# Fitting a minibinder to a bacterial isomerase

An arginine stands out at this site, a long, positively charged side chain on a loop just ahead of a helix. It belongs to our target, 5-carboxymethyl-2-hydroxymuconate Delta-isomerase from Bacillales, and it faces a 91-residue minibinder. Every structure and binding outcome here comes from prediction, with nothing measured.

Target sequence: MPHITIEFTENLRKEGKILELLKKVNNSFIEMNDTFPIGGIRSRAIGLTDYVIADGTGQADAFVHVIVKIGTGRSEHIKKLLGEKLFTIITNHFESIFPTRPLALSMELNELPIFTYRKNNIHQRYKKS

Starting binder: SNARRRELERQIAQTERQILRVMRQQAPLGRQEKGTIARLARAKRAGDVVRTGQNEATIVSLAEEQTPLATRLEHLEAEVELLEYERDQVN

Co-folded model of the target and the binder:
Amino acid sequence: MPHITIEFTENLRKEGKILELLKKVNNSFIEMNDTFPIGGIRSRAIGLTDYVIADGTGQADAFVHVIVKIGTGRSEHIKKLLGEKLFTIITNHFESIFPTRPLALSMELNELPIFTYRKNNIHQRYKKS
Amino acid sequence: SNARRRELERQIAQTERQILRVMRQQAPLGRQEKGTIARLARAKRAGDVVRTGQNEATIVSLAEEQTPLATRLEHLEAEVELLEYERDQVN
């Protein structure tokens, strides 16, 4: 169950195309050869209005931090490859913005804990009759 | 009907047993990977090129075994969610 959160500084809202990034991330999981059931893939973004970067003096400073949570059981090797692929999507998305302003991009990839509770009827919309 | 609900409950129980079986298969592979990563780190510190290559190859081989188990677990968990929904729709 891929569960993605994108935290971004609000000064990126106009140029950051954040909804497009959410769609790119979801599509990357969809295209992984049916590895992840489509009804379980979800992402969201959180615009940050209260933030401090470095010493707080750079008004143009911005960051994007991505948290990816997946189901347990994948090897460290496969998680590394997945993280590199997803981070490339993120860096490519911001490639035109990155040289025009101070920008920090980061991502973490975590496994969902054993006490993860689920109830999901979105799968029904993708059931073949 | 009670027959439909009981059939779905049987399918849920069967799917949950398959989840447990997959998780039991994952555990030893996870332990082997952890040990191999530690050996790889030691081989790199020692400048042991042969053992570095051997441990890197072992990590790839373990990943090849773990990937289908993880994929199967994702689908089994989604199947339980779907079956529970269908059971709850039975009057």

That arginine is target R74. The binder's second helix runs past it, while the first helix reaches target S75 through H77. Each variant makes one swap in the best design so far and is compared with that design.

## Along the second helix

Binder H75 rests against target D34 and P37 and hydrogen-bonds to the D34 backbone. Is a colleague right to think that H75F binds more poorly?

Result: No, predicted binding is comparable, and H75 stays. Phenylalanine loses the hydrogen bond but lies against target D34, T35 and P37, so the added packing may make up the difference.

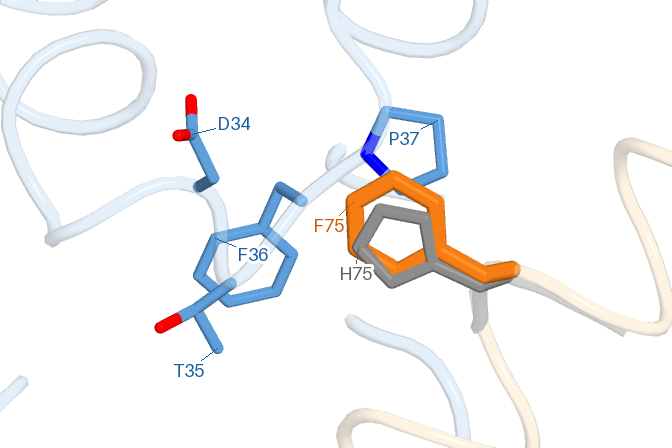
H75F beside target D34, T35, F36 and P37, with the old side chain gray, the new one orange and target residues blue. The close-ups each come from a single predicted structure, whose polar contacts are dashed; only those that persist from model to model count as bonds in the text.

Binder L73 only grazes target T72. Does L73M weaken the interaction?

Result: No, the modelled interaction is essentially unaffected, and the swap is left behind. Methionine finds no lasting contact with the target, and leucine probably had little to lose.

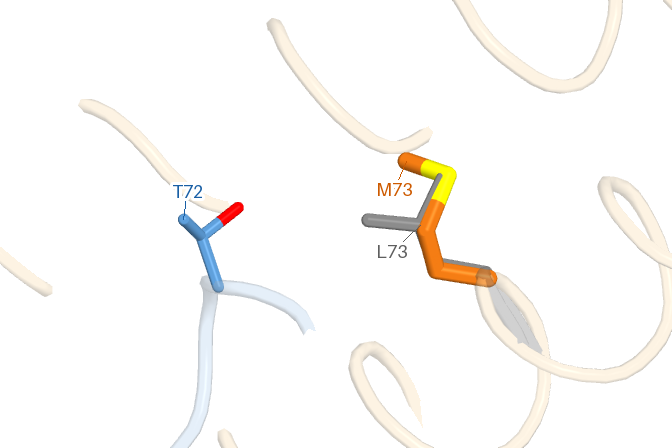
L73M near target T72.

What does L73K, at the same leucine on the edge of target T72, do to binding?

Result: It strengthens predicted binding, and K73 joins the best design so far. Lysine hydrogen-bonds to both the side chain and the backbone of target T72. A long polar residue seems to suit this threonine, offering bonds that leucine cannot.

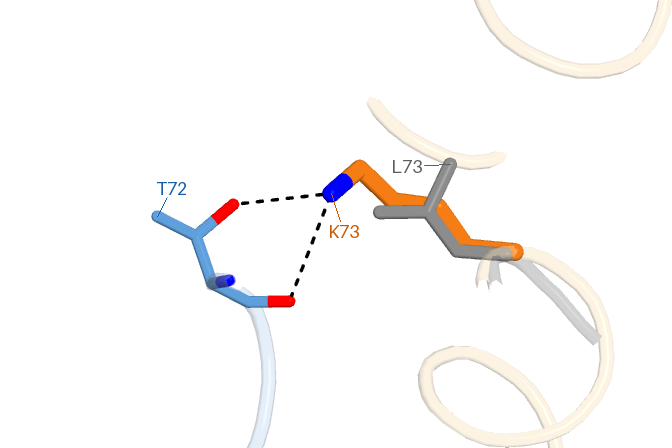
L73K with target T72.

Binder E86 forms a salt bridge with target K127. Would you agree with a colleague who expects E86F to bind more poorly?

Result: No, computed binding is similar, and E86 remains. Phenylalanine gives up the bridge and leans on target Q124, while nearby contacts rearrange. This bridge at the end of the interface appears replaceable.

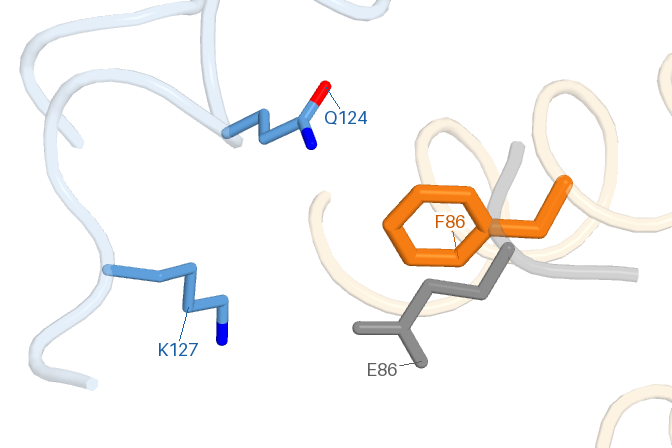
E86F with target Q124 and K127.

## Facing the target's arginines

Binder E81 lies against target R118 and H123 and hydrogen-bonds to the histidine. Does E81K weaken the interaction?

Result: Yes, the predicted interaction is far weaker, so E81 stays. Lysine touches target R118 and bonds to its backbone, but loses H123. Binder E77 also loses its salt bridge to R118. Losing the histidine likely hurts, and a positive charge beside the arginine may add to the cost.

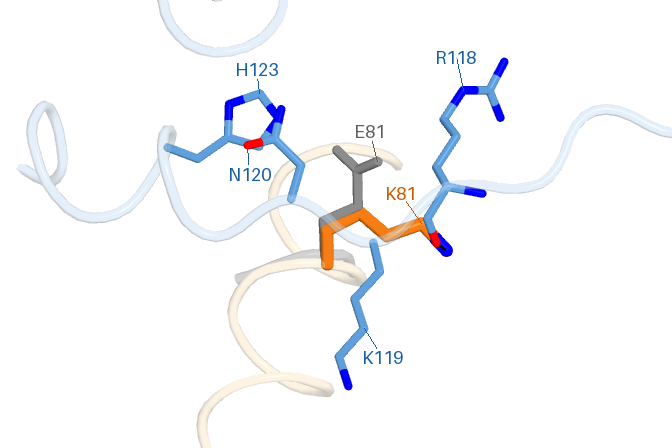
E81K among target R118, K119, N120 and H123.

Binder E74 makes a salt bridge with target R74, sits against target F36 and hydrogen-bonds to the backbone of target M1. What does E74R do to binding?

Result: It greatly weakens modelled binding and is discarded. The new arginine touches target P37 and G71 and bonds to the backbones of target G71 and T72. However, all three of glutamate's contacts vanish, and attraction to target R74 presumably turns into repulsion.

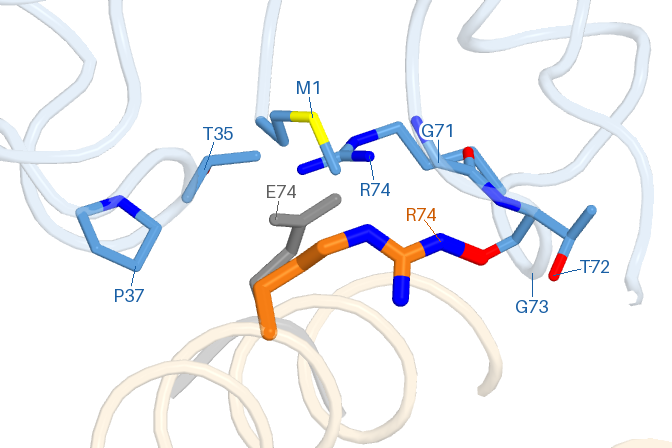
E74R among target M1, T35, P37, G71, T72, G73 and R74.

Return to binder E81, which touches target R118 and hydrogen-bonds to target H123. A colleague suspects that E81W binds more poorly. Is that so?

Result: Yes, the prediction is much poorer, and glutamate is retained. Tryptophan rests on target R118 but loses H123, as lysine did. Since tryptophan is uncharged, repulsion cannot explain both results; the shared loss of the acid and its histidine contact could.

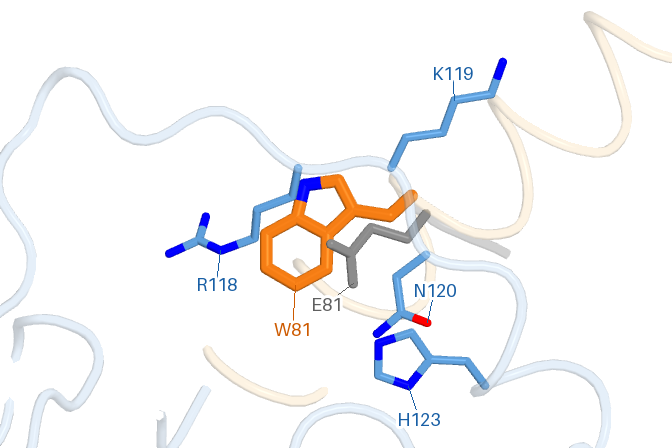
E81W among target R118, K119, N120 and H123.

Does E74V, replacing the binder glutamate that engages target M1, F36 and R74, weaken the interaction?

Result: Yes, it weakens the computed interaction, though less than arginine does, and E74 stays. Valine touches only target P37. Together, the two swaps suggest that removing the glutamate is costly and reversing its charge is costlier.

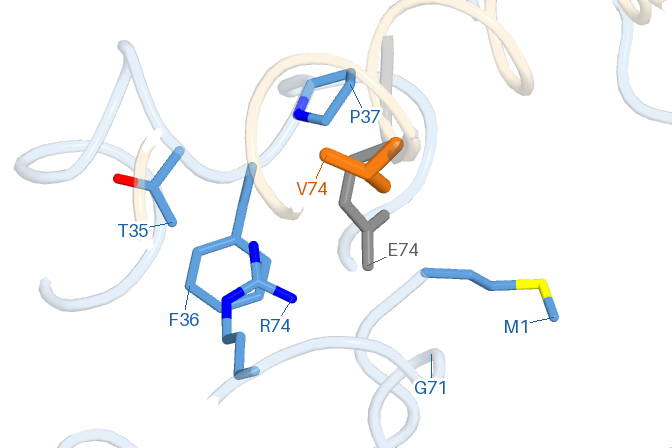
E74V among target M1, T35, F36, P37, G71 and R74.

## From the arginine loop to the flanking helices

Binder A70 nestles against target G73 and R74. What does A70T do to binding?

Result: It weakens predicted binding, so alanine remains. Threonine touches the same two residues, and the contacts offer no clear explanation. Its branched side chain may crowd the loop, and threonine generally suits a helix less well than alanine.

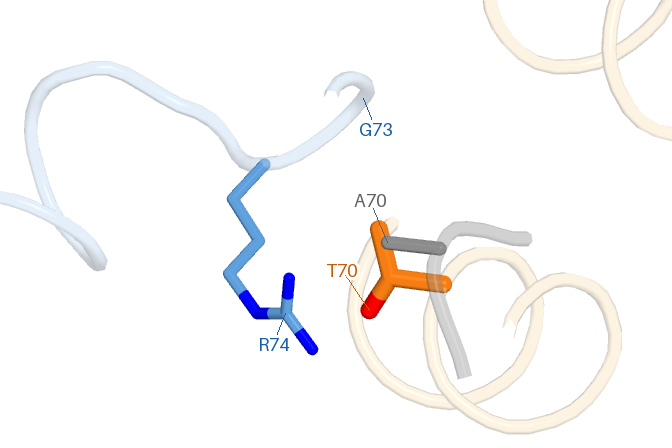
A70T against target G73 and R74.

Binder Q66 lies against target S75. Is it true, as a colleague believes, that Q66M binds more poorly?

Result: No, it is predicted to bind more strongly, and M66 is carried forward. Methionine still rests on target S75, and binder E74 gains a contact with target P37. Glutamine made no hydrogen bond to the target, so a nonpolar chain of similar length may cover this surface more favorably.

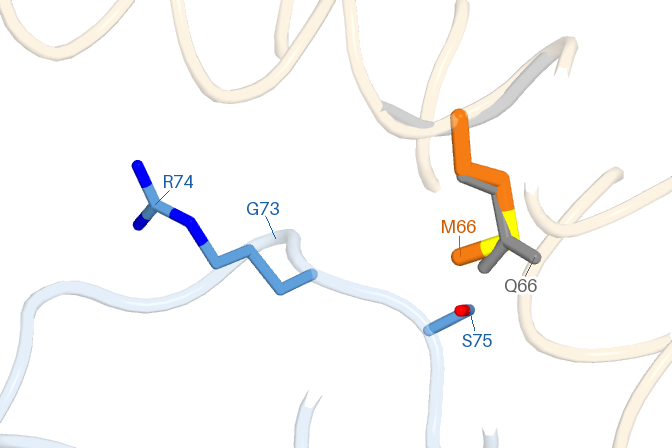
Q66M beside target G73, R74 and S75.

In this design, binder L82 touches target H123 and Q124. Does L82I weaken the interaction?

Result: No, the modelled interaction changes little, and leucine is kept. Isoleucine stays against target H123, while its backbone hydrogen-bonds to target Q124. Either hydrophobic shape seems to fit.

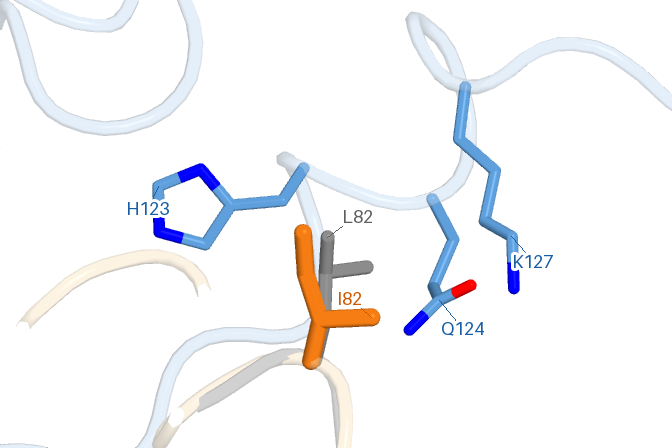
L82I with target H123, Q124 and K127.

Binder A70 now touches only target R74. What does A70E do to binding?

Result: It sharply weakens computed binding and is not adopted. Glutamate contacts target G73 and R74 and even forms a salt bridge with the arginine. With threonine also faring worse, the likely issue is space: a favorable charge may not repay the cost of crowding the loop.

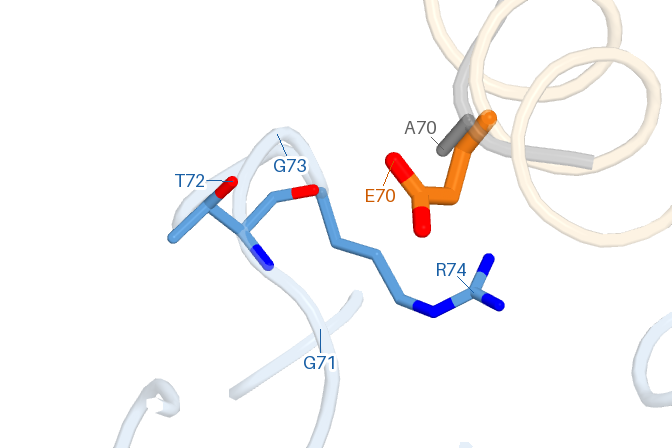
A70E beside target G71, T72, G73 and R74.

On the first helix, binder E33 touches target S75 and E76 and hydrogen-bonds to the backbones of target E76 and H77. It also lies near the negative charge of E76. Is a colleague correct that E33L binds more poorly?

Result: Yes, predicted binding is far poorer, and E33 stays. Leucine keeps only target S75, and binder A63 loses target H77 and I78. A target helix begins at E76, and the first turn of a helix has free backbone NH groups. Glutamate probably caps them, a benefit that seems to outweigh the nearby like charge.

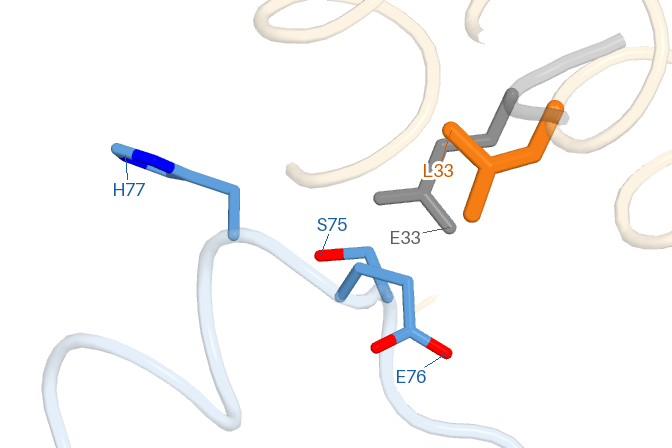
E33L with target S75, E76 and H77.

Binder A63 sits against target H77 and I78. Does A63L weaken the interaction?

Result: Yes, the modelled interaction is much weaker, and alanine is retained. Leucine touches the same partners, so the contacts alone do not explain the drop. The helices may simply meet too closely for a larger side chain.

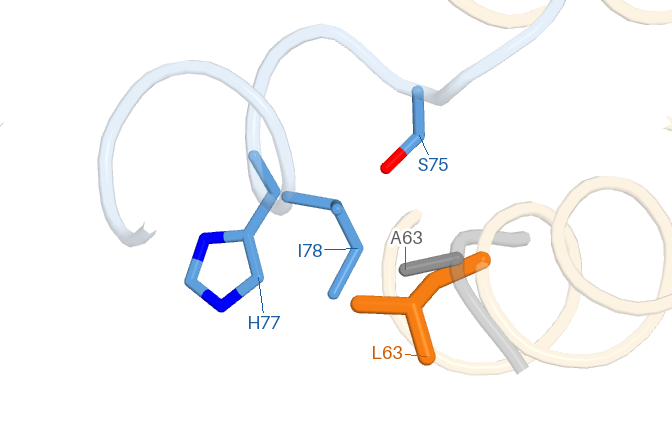
A63L against target S75, H77 and I78.

Binder M66 covers target S75. What does M66D do to binding?

Result: It greatly weakens predicted binding, so methionine stays. Aspartate hydrogen-bonds to the backbone of target S75 but no longer packs against the residue. Methionine ranks above glutamine and aspartate alike, suggesting that nonpolar coverage is worth more here than a polar bond.

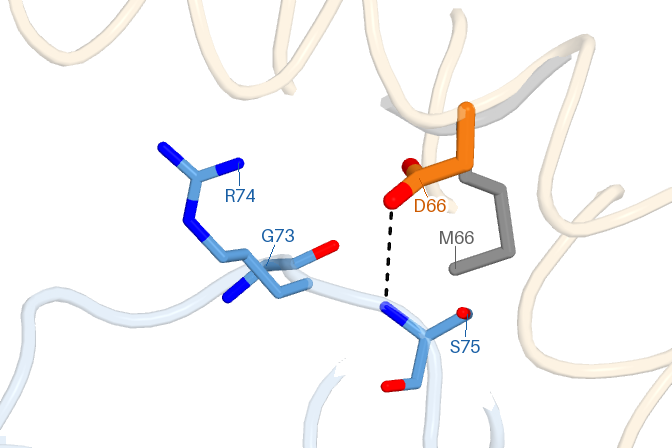
M66D beside target G73, R74 and S75.

Consider binder E33 again, with its bonds to the backbones of target E76 and H77. Do you share a colleague's view that E33Y binds more poorly?

Result: Yes, computed binding is far poorer, and glutamate remains. Tyrosine touches target S75 and E76 but keeps only the bond to H77. Binder I37 loses target E76, and binder I59 and A63 lose target H77. A bulky ring with one hydroxyl seems unable to replace the carboxylate cap.

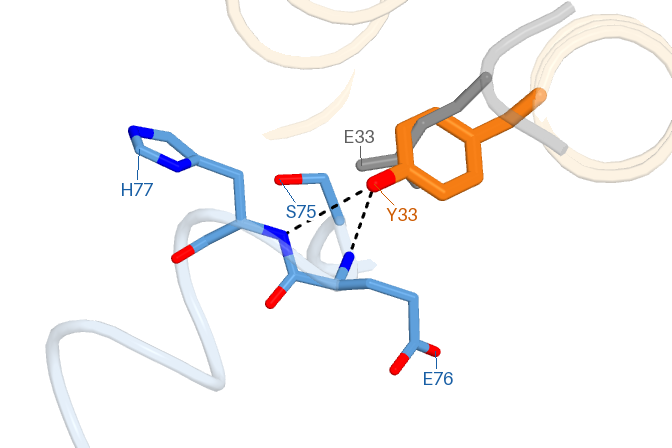
E33Y with target S75, E76 and H77.

## Around the target's threonines

Binder T71 rests on target T35. Does T71D weaken the interaction?

Result: No, the predicted interaction tightens, and D71 enters the best design so far. Aspartate keeps the contact with target T35 and adds a salt bridge to target R74. Unlike binder position 70, this position apparently has room to present an acid to the arginine.

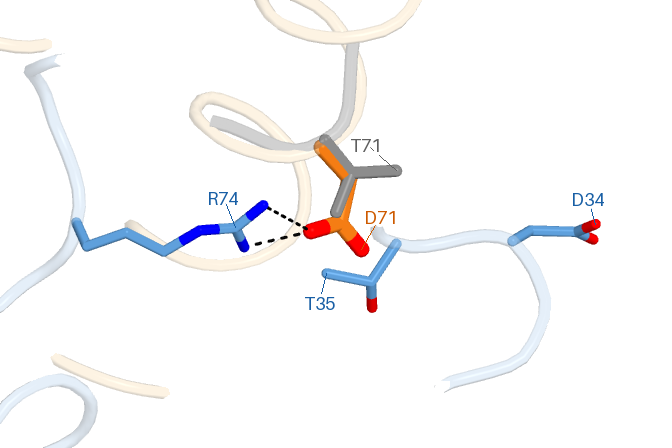
T71D with target D34, T35 and R74.

Binder K73 hydrogen-bonds to the side chain and backbone of target T72. What does K73Q do to binding?

Result: Nothing notable; modelled binding holds steady, and K73 stays. Glutamine keeps the bond to the threonine side chain and loses the one to its backbone. This suggests that lysine's advantage over leucine comes from hydrogen bonding and does not require a positive charge.

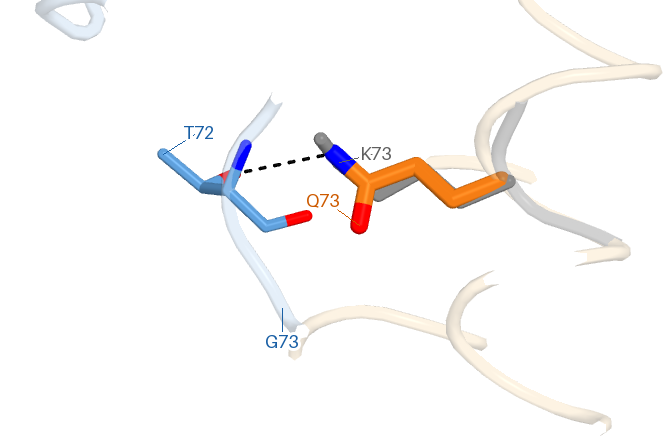
K73Q beside target T72 and G73.

## The whole interface

The best design overall carries L73K, Q66M and T71D. It is predicted to bind far better than the starting binder, and its interface is modelled with confidence.

Final binder: SNARRRELERQIAQTERQILRVMRQQAPLGRQEKGTIARLARAKRAGDVVRTGQNEATIVSLAEEMTPLADRKEHLEAEVELLEYERDQVN

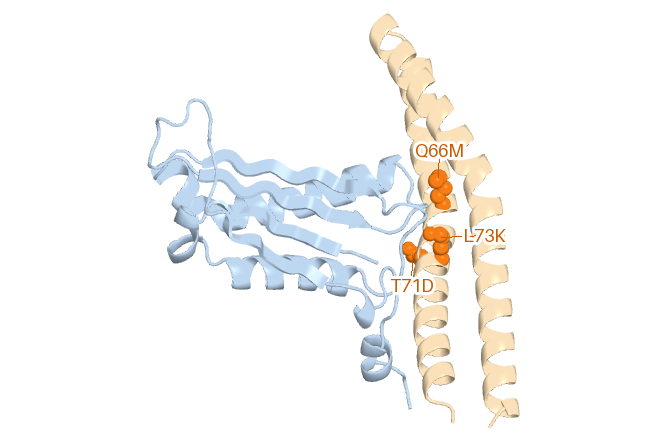
The final complex, with the target pale blue, the binder pale orange and side chains that differ from the start shown as orange spheres.

What does this target want from a binder? The predictions favor acids at particular positions: binder E33 at the start of the target helix, E81 by target R118 and H123, and D71 paired with target R74. Binder E74 is also worth keeping. In the final model it holds target M1 and F36, while the salt bridge to target R74 comes from D71.

Between these anchors, the predictions favor alanine at binder positions 63 and 70, methionine at 66 to cover target S75, and a long polar residue at 73 to bond with target T72. Binder positions 75, 82 and 86 each tolerate the one alternative tried.

The swaps to avoid, by these predictions, are those that enlarge the two alanines, put a short acid at binder position 66, or replace the glutamates at binder positions 33, 74 and 81, especially with a positive charge at the latter two. A new salt bridge or hydrogen bond appears to help only where the side chain making it also fits.